# Designing a minibinder against YajC

The target is the Sec translocon accessory complex subunit YajC from Gemmatimonadota, possibly just one domain of it.

Target sequence: MLFGGLFAIFYFLLIRPQKKQQKAHDQMVKSLTKGDEIVTVGGVVGNVIHLTEDRITIKTAGDTRIEIDRAKIGRRLSGGD

Starting binder: SPAEEEVLLITIIIIIYVEEYIDAVIARAQRIAEEEGGEEGEKKAEEAYQEMNRTNTEIAILLILLHFYVLANQ

Predicted starting complex, target first:
Amino acid sequence: MLFGGLFAIFYFLLIRPQKKQQKAHDQMVKSLTKGDEIVTVGGVVGNVIHLTEDRITIKTAGDTRIEIDRAKIGRRLSGGD
Amino acid sequence: SPAEEEVLLITIIIIIYVEEYIDAVIARAQRIAEEEGGEEGEKKAEEAYQEMNRTNTEIAILLILLHFYVLANQ
């Protein structure tokens, strides 16, 4: 039943790892709180000041405030405290 | 056949080890982003994910070639 082995290779080595990576990212975004420092997908760095269901407002250098889509959050930088 | 059973067993064993590797890389990437911070931390975490994906692909290719070798020699 070598065709079952081929399916397992594709699923566990290629497909599932990408799903795990996305799930971990989604969990991080859901755990964001005020004061967390984040970087966006585009490279903008800021601190979270307001959160809604679909949007996150960050404060950048010079006290500029921008609203970004939760889908465009790249990584949390200093929020692990 | 014995050859098919051996390939399937090797595949299962390698999948188990690769699954642990995947979990370790994800945990390491999250820790790097928290500890290093900034653009440098993000870059290092992304590099870890890319290395993982490359390694998984290389392992998958070798296992696929092994499967087709056994299939061709039946």
């Amino acid at each position: 039943m070598l065709f079952g082995g081929l399916f397992a290779i594709f699923y566990f080595l290629l497909i599932r790892p990408q799903k795990k990576q996305q799930k971990a990212h989604d969990q991080m975004v859901k755990s964001l709180t005020k004061g967390d420092e984040i970087v966006t997908v585009g490279g903008v760095v800021g601190n979270v000041i307001h959160l809604t269901e679909d949007r996150i407002t960050i404060k950048t250098a010079g006290d500029t405030r921008i609203e970004i889509d939760r889908a465009k959050i790249g990584r949390r930088l200093s929020g692990g405290d | 056949s014995p050859a098919e059973e051996e390939v399937l067993l090797i595949t299962i064993i390698i999948i188990i080890y690769v699954e642990e590797y995947i979990d370790a890389v994800i945990a390491r990437a999250q820790r790097i982003a928290e500890e290093e911070g900034g653009e440098e931390g993000e870059k290092k975490a992304e590099e870890a994910y890319q290395e993982m994906n490359r390694t998984n692909t290389e392992i998958a290719i070798l296992l696929i070639l092994l499967h087709f070798y056994v299939l061709a020699n039946q």

Every structure and binding effect here is a model's prediction, presumably a reasonable guess, and none is a measurement.

## Step 1: p.Glu4Lys + p.Glu42Arg

The starting binder is the first baseline. Its Glu4, in helix 1, rests on target Leu2, and its Glu42, in helix 2, lies against target Val39 and Arg75. Against the baseline, this pair likely wins on binding, and it becomes the new baseline.

Lys4 makes no lasting contact, while Arg42 stays on target Arg75. New hydrogen bonds join binder Gln30 to the backbone of target Ala24, and the backbone of binder Gly38 to target Arg75. These may explain the gain, though neither mutation can be credited alone.

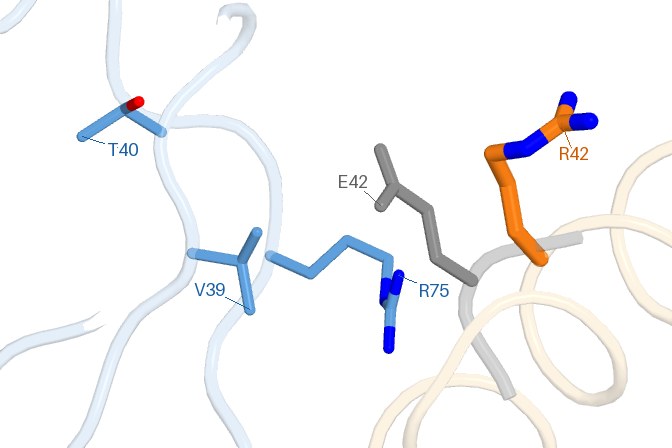
Close-up of p.Glu42Arg with target Val39, Thr40 and Arg75, showing the old side chain in gray, the new one in orange and the target residues in blue. Here and below, any dashes link polar atoms that lie close in one sampled model; a bond that most other predictions lack is treated as absent in the text.

## Step 2: p.Thr11Ile + p.Ile26Met + p.Glu35Gln

In helix 1, Thr11 contacts target Ile9, Ile26 contacts target Lys20, and Glu35 grazes target Ser78. Per the model, these mutations probably lower affinity sharply, so the baseline stays.

The variant cannot be placed reliably on the target. Even modest substitutions may upset a close fit between helices, but the responsible one is unknown.

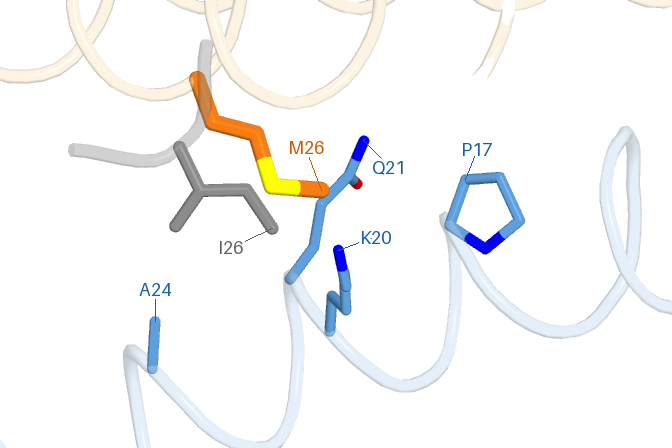
Close-up of p.Ile26Met with target Pro17, Lys20, Gln21 and Ala24.

## Step 3: p.Glu35Arg + p.Glu36Arg + p.Tyr49Phe

Binder Glu35 and Glu36 brush target Ser78 and Arg75, respectively, and Tyr49 in helix 2 sits on target Gln21. For this variant, the predicted strength of binding shrinks, and the mutations are dropped.

The arginines only skim target Ser78 and Leu77, while Phe49 keeps the Gln21 contact. Swapping acids for bases near target Arg75 and Arg76 may cause repulsion, although the lost tyrosine hydroxyl could also matter.

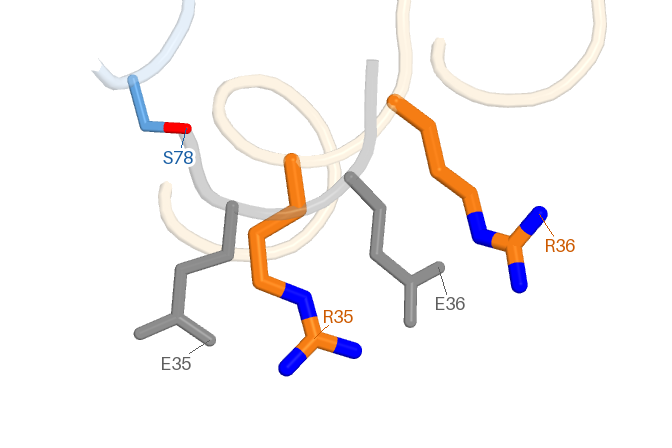
Close-up of p.Glu35Arg and p.Glu36Arg with target Ser78.

## Step 4: p.Glu19Ile

Glu19, midway along helix 1, forms salt bridges with target Arg16 and Lys20. Against the baseline, p.Glu19Ile likely loses heavily on binding and is set aside.

No dependable complex emerges. Isoleucine cannot pair with a positive charge, so the missing salt bridges are a plausible cause.

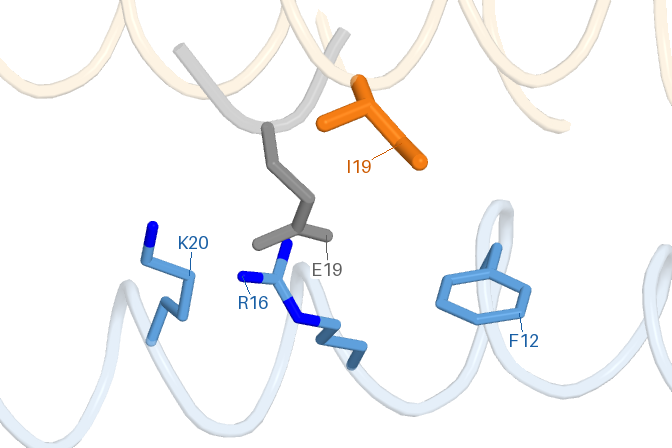
Close-up of p.Glu19Ile with target Phe12, Arg16 and Lys20.

## Step 5: p.Glu19Tyr

The same glutamate, partner to target Arg16 and Lys20, now becomes an aromatic residue. Per the model, p.Glu19Tyr probably cuts affinity severely, and Glu19 stays.

Again the binding geometry is uncertain. Tyrosine can form hydrogen bonds and lie against cations, but that apparently does not replace a carboxylate here.

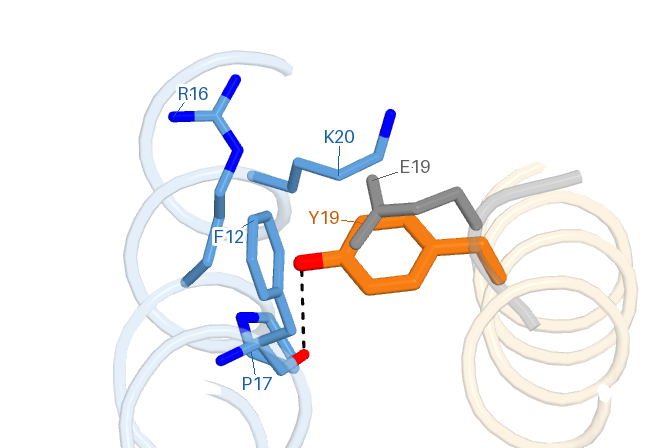
Close-up of p.Glu19Tyr with target Phe12, Arg16, Pro17 and Lys20.

## Step 6: p.Leu8Ile + p.Ile22Pro

In helix 1, Leu8 lightly touches target Met1 and Gly5, and Ile22 rests on target Pro17. For this variant, the expected strength of binding falls steeply, leaving the baseline unchanged.

The model finds no convincing arrangement. Proline lacks the backbone NH that a helix needs and is the natural suspect, though p.Leu8Ile is not tested separately.

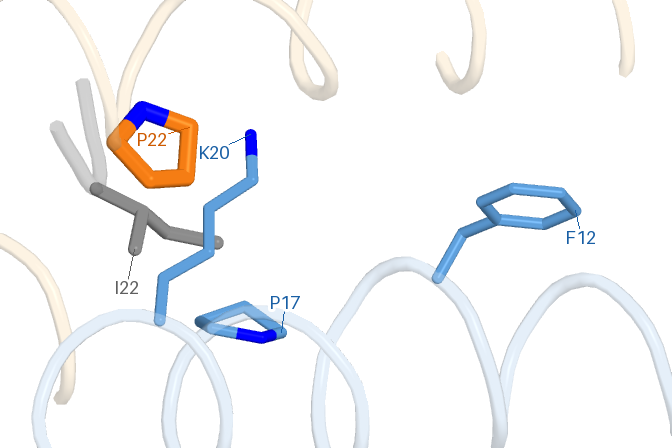
Close-up of p.Ile22Pro with target Phe12, Pro17 and Lys20.

## Step 7: p.Ala48Glu + p.Tyr49Leu + p.Met52Tyr

In helix 2, Ala48 has no stable target partner, Tyr49 contacts target Gln21, and Met52 grazes target Pro17. Against the baseline, this trio likely wins on binding by a wide margin, and all three are carried forward.

Glu48 still has no partner, Leu49 stays on target Gln21, and Tyr52 brushes target Pro17 and Gln21. Helix 1 also changes its contacts: Ile22 trades target Pro17 for Lys20 and Gln21, Ile26 trades target Lys20 for Gln21, and Glu19 loses its bridge to target Lys20. A smaller residue at 49 and a larger one at 52 may seat the target helix better, but their contributions are not separated.

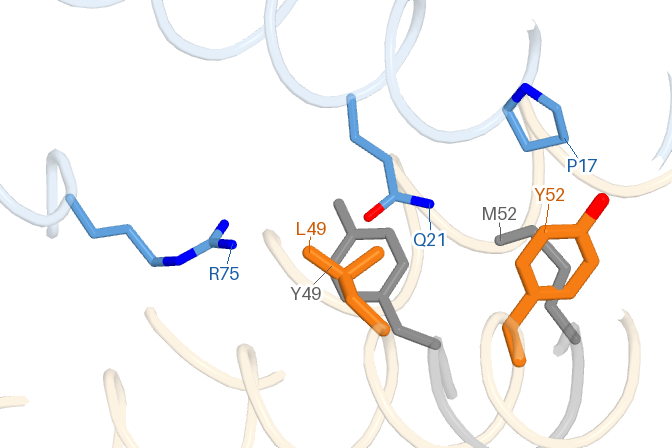
Close-up of p.Tyr49Leu and p.Met52Tyr with target Pro17, Gln21 and Arg75.

## Step 8: p.Ile22Gly + p.Tyr52Phe + p.Leu71Met

Binder Ile22 now lies on target Lys20 and Gln21, Tyr52 skims target Pro17 and Gln21, and Leu71, near the end of helix 2, meets target Leu2. Per the model, these mutations probably lower affinity, so none is kept.

Gly22 and Met71 lose steady contact, while Phe52 behaves much like tyrosine. Salt bridges form from binder Glu19 to target Lys20 and from binder Glu34 to target Arg76, but binder Gln30 loses its hydrogen bond to target Arg75. Poorer packing and glycine's low helix propensity may outweigh the added charge pairs.

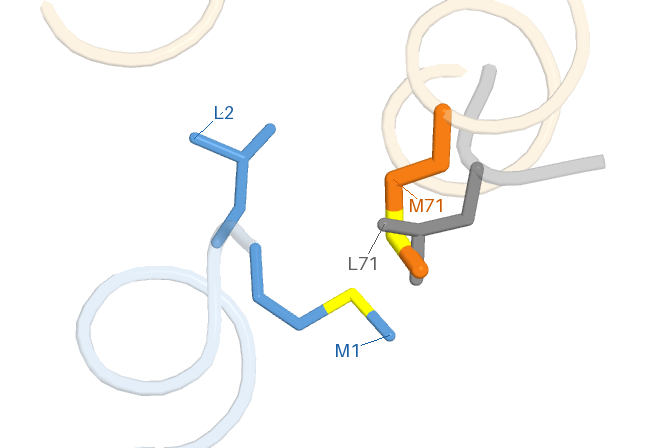
Close-up of p.Leu71Met with target Met1 and Leu2.

## Step 9: p.Ile14Trp + p.Tyr52Ser + p.Val70Phe

Binder Ile14 and Val70 make hydrophobic contacts with target Leu13 and Leu2, respectively, while Tyr52 lightly touches target Pro17 and Gln21. For this variant, the modelled strength of binding shrinks greatly, and the baseline holds.

There is no trustworthy complex to inspect. The new rings may crowd sites suited to aliphatic side chains, and serine may leave a gap at 52.

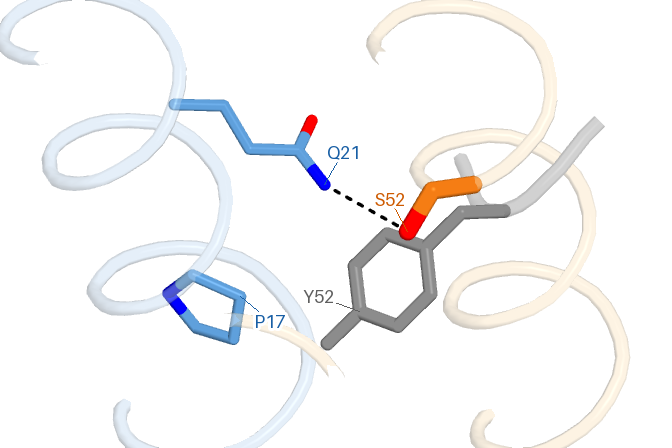
Close-up of p.Tyr52Ser with target Pro17 and Gln21.

## Step 10: p.Glu19Asp

In the current baseline, binder Glu19 lies against target Phe12 and Arg16 and forms a salt bridge with the latter. Against the baseline, p.Glu19Asp likely loses badly on binding and is discarded.

Asp19 keeps the Arg16 bridge but no longer reaches target Phe12. Contacts shift elsewhere too: binder Val18 leaves target Leu13, and binder Gln30 loses a hydrogen bond to the backbone of target Arg76. Together with the isoleucine and tyrosine variants, this suggests that position 19 needs both glutamate's charge and its length.

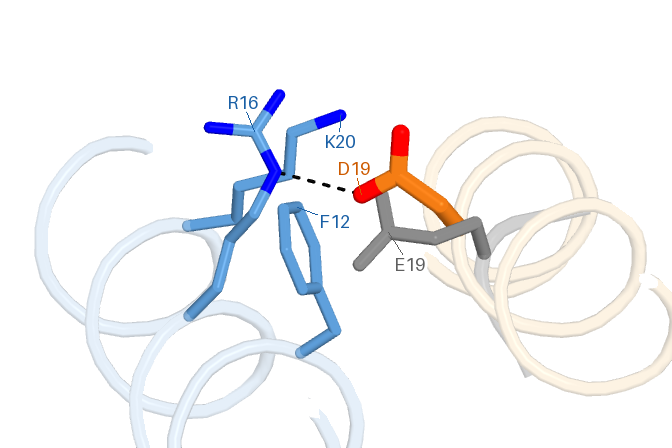
Close-up of p.Glu19Asp with target Phe12, Arg16 and Lys20.

## Step 11: p.Ile22Asp

Binder Ile22 offers a nonpolar surface to target Lys20 and Gln21. Per the model, p.Ile22Asp probably boosts affinity, and it joins the baseline.

Asp22 contacts target Pro17 and Lys20 and forms a salt bridge with the lysine. Binder Glu19 regains its own bridge to that lysine, and binder Ile26 settles against it. The likely advantage is that aspartate preserves side-chain contact while adding a complementary charge, which neither glycine nor proline supplies.

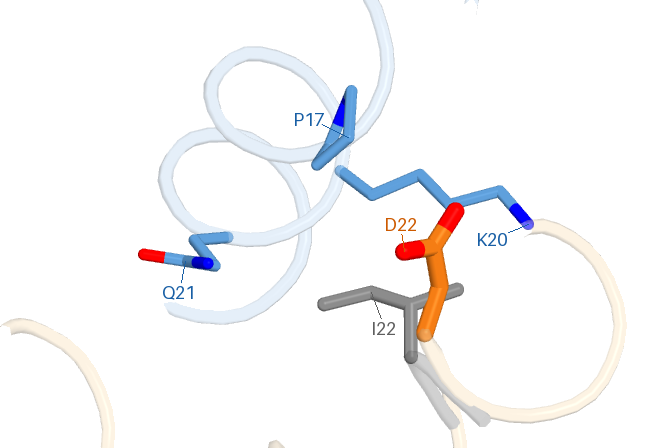
Close-up of p.Ile22Asp with target Pro17, Lys20 and Gln21.

## Step 12: p.Ala60Lys + p.Phe68His

In helix 2, Ala60 nestles against target Leu13 and Leu14, and Phe68 just reaches target Leu6. For this variant, the predicted strength of binding drops sharply, so the baseline remains.

The complex is too uncertain to assign contacts. A long, charged lysine probably fits poorly against leucines, though the more polar histidine may contribute.

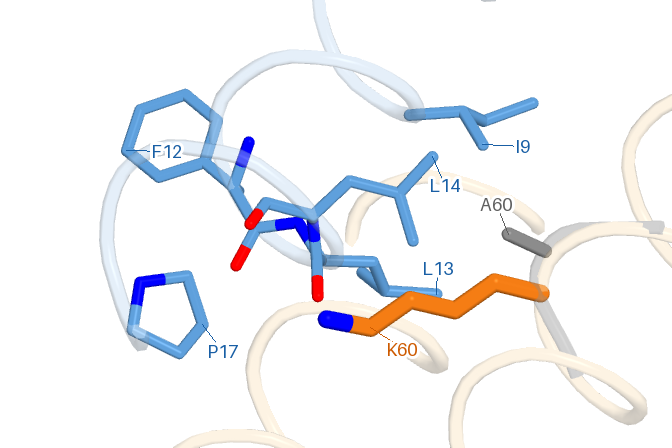
Close-up of p.Ala60Lys, overlaid on the earlier design's pose, with target Ile9, Phe12, Leu13, Leu14 and Pro17.

## Step 13: p.Leu49Tyr

Binder Leu49, which contacts target Gln21, reverts to its starting identity. Against the baseline, p.Leu49Tyr likely loses on binding by a large margin, and leucine stays.

No reliable placement is found, and this single change shows that Leu49 matters in the present design. Earlier designs accommodate tyrosine or phenylalanine here, so the problem is probably contextual, perhaps crowding now that binder position 52 also carries a ring.

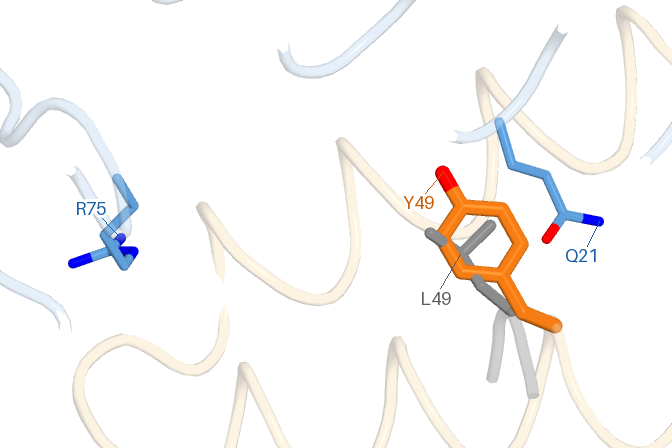
Close-up of p.Leu49Tyr with target Gln21 and Arg75.

## Step 14: p.Tyr52Ser + p.Leu71Trp

Binder Tyr52 grazes target Pro17 and Gln21, and Leu71 rests on target Leu2. Per the model, this pair probably lowers affinity greatly, and it is not retained.

Ser52 only brushes target Gln21, while Trp71 covers target Met1 and Leu2. Despite some new contacts elsewhere, binder Asp22 loses its bridge to target Lys20, and binder Gln30 its hydrogen bond to target Arg75. Either mutation could be disturbing these polar links, and extra contact at the tip does not seem to compensate.

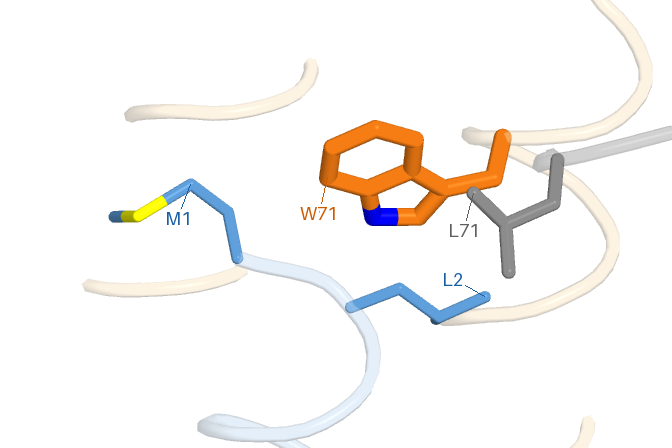
Close-up of p.Leu71Trp with target Met1 and Leu2.

## Step 15: p.Glu46Ala + p.Val70Leu

In helix 2, Glu46 forms a salt bridge with target Arg75, and Val70 contacts target Leu2. For this variant, the computed strength of binding shrinks drastically, and the baseline is kept.

The model cannot settle on a complex. Alanine cannot form the salt bridge, which is a plausible cause, but extra bulk at 70 may also interfere.

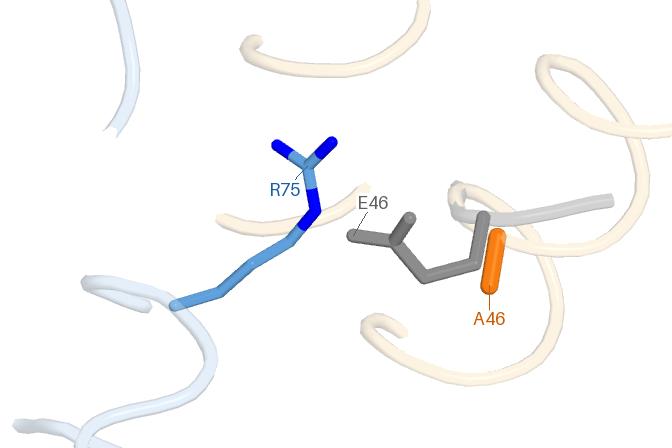
Close-up of p.Glu46Ala, overlaid on the earlier design's pose, with target Arg75.

## Step 16: p.Ala45Ile + p.Asn53Asp

Also in helix 2, Ala45 lies against target Arg75, and Asn53 hydrogen-bonds to target Gln21. Against the baseline, this pair likely loses heavily on binding, and neither mutation is adopted.

The binder's position is again unresolved. Isoleucine may be too large beside the arginine, and aspartate gives up asparagine's side-chain hydrogen bond donor. Either could be responsible.

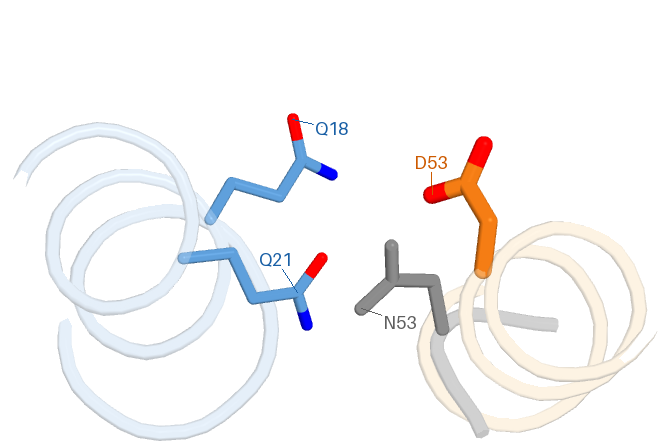
Close-up of p.Asn53Asp, overlaid on the earlier design's pose, with target Gln18 and Gln21.

## The best design and what the target asks for

The best design comes from step 11 and carries p.Glu4Lys + p.Ile22Asp + p.Glu42Arg + p.Ala48Glu + p.Tyr49Leu + p.Met52Tyr. It is predicted to bind far better than the start, with a confidently modelled interface.

Final binder: SPAKEEVLLITIIIIIYVEEYDDAVIARAQRIAEEEGGEEGRKKAEEELQEYNRTNTEIAILLILLHFYVLANQ

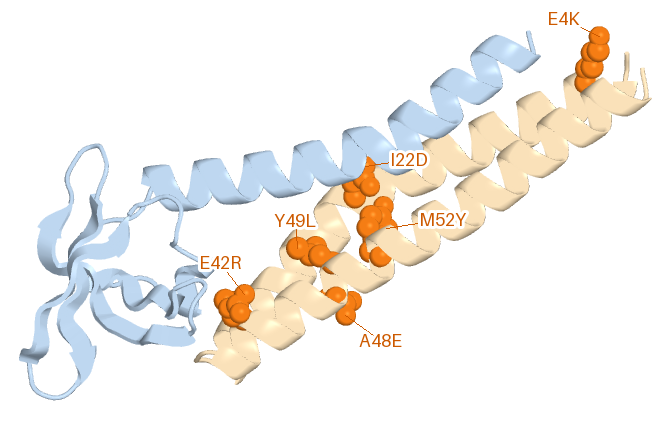
The whole final complex, with the target in pale blue, the binder in pale orange and the side chains that differ from the start as orange spheres.

Along the target's hydrophobic helix, from Leu2 to Leu14, the predictions favor a close-fitting, mostly aliphatic surface. Binder Leu8, Thr11, Ile14, Ile15, Val18, Ile59, Ala60, Leu63, Ile64, His67, Val70 and Leu71 provide it. Variants adding bulk or charge here fare poorly, although each carries several mutations.

At target Arg16 and Lys20, the predictions favor acids: glutamate specifically at binder position 19 and aspartate at 22, supported by Asp23. Around target Gln21, they favor Leu49, accompanied in the best design by Ile26, Tyr52 and the hydrogen-bonding Asn53. At target Arg75, they favor keeping binder Glu46 for its salt bridge, Gln30 for hydrogen bonding, and Arg42 and the small Ala45 for packing.

The clearest changes to avoid, by these predictions, are shortening or neutralizing binder Glu19 and restoring tyrosine at 49 in this background. With less certainty, they also discourage proline or glycine at 22, serine at 52, lysine at 60 and arginines at 35 and 36.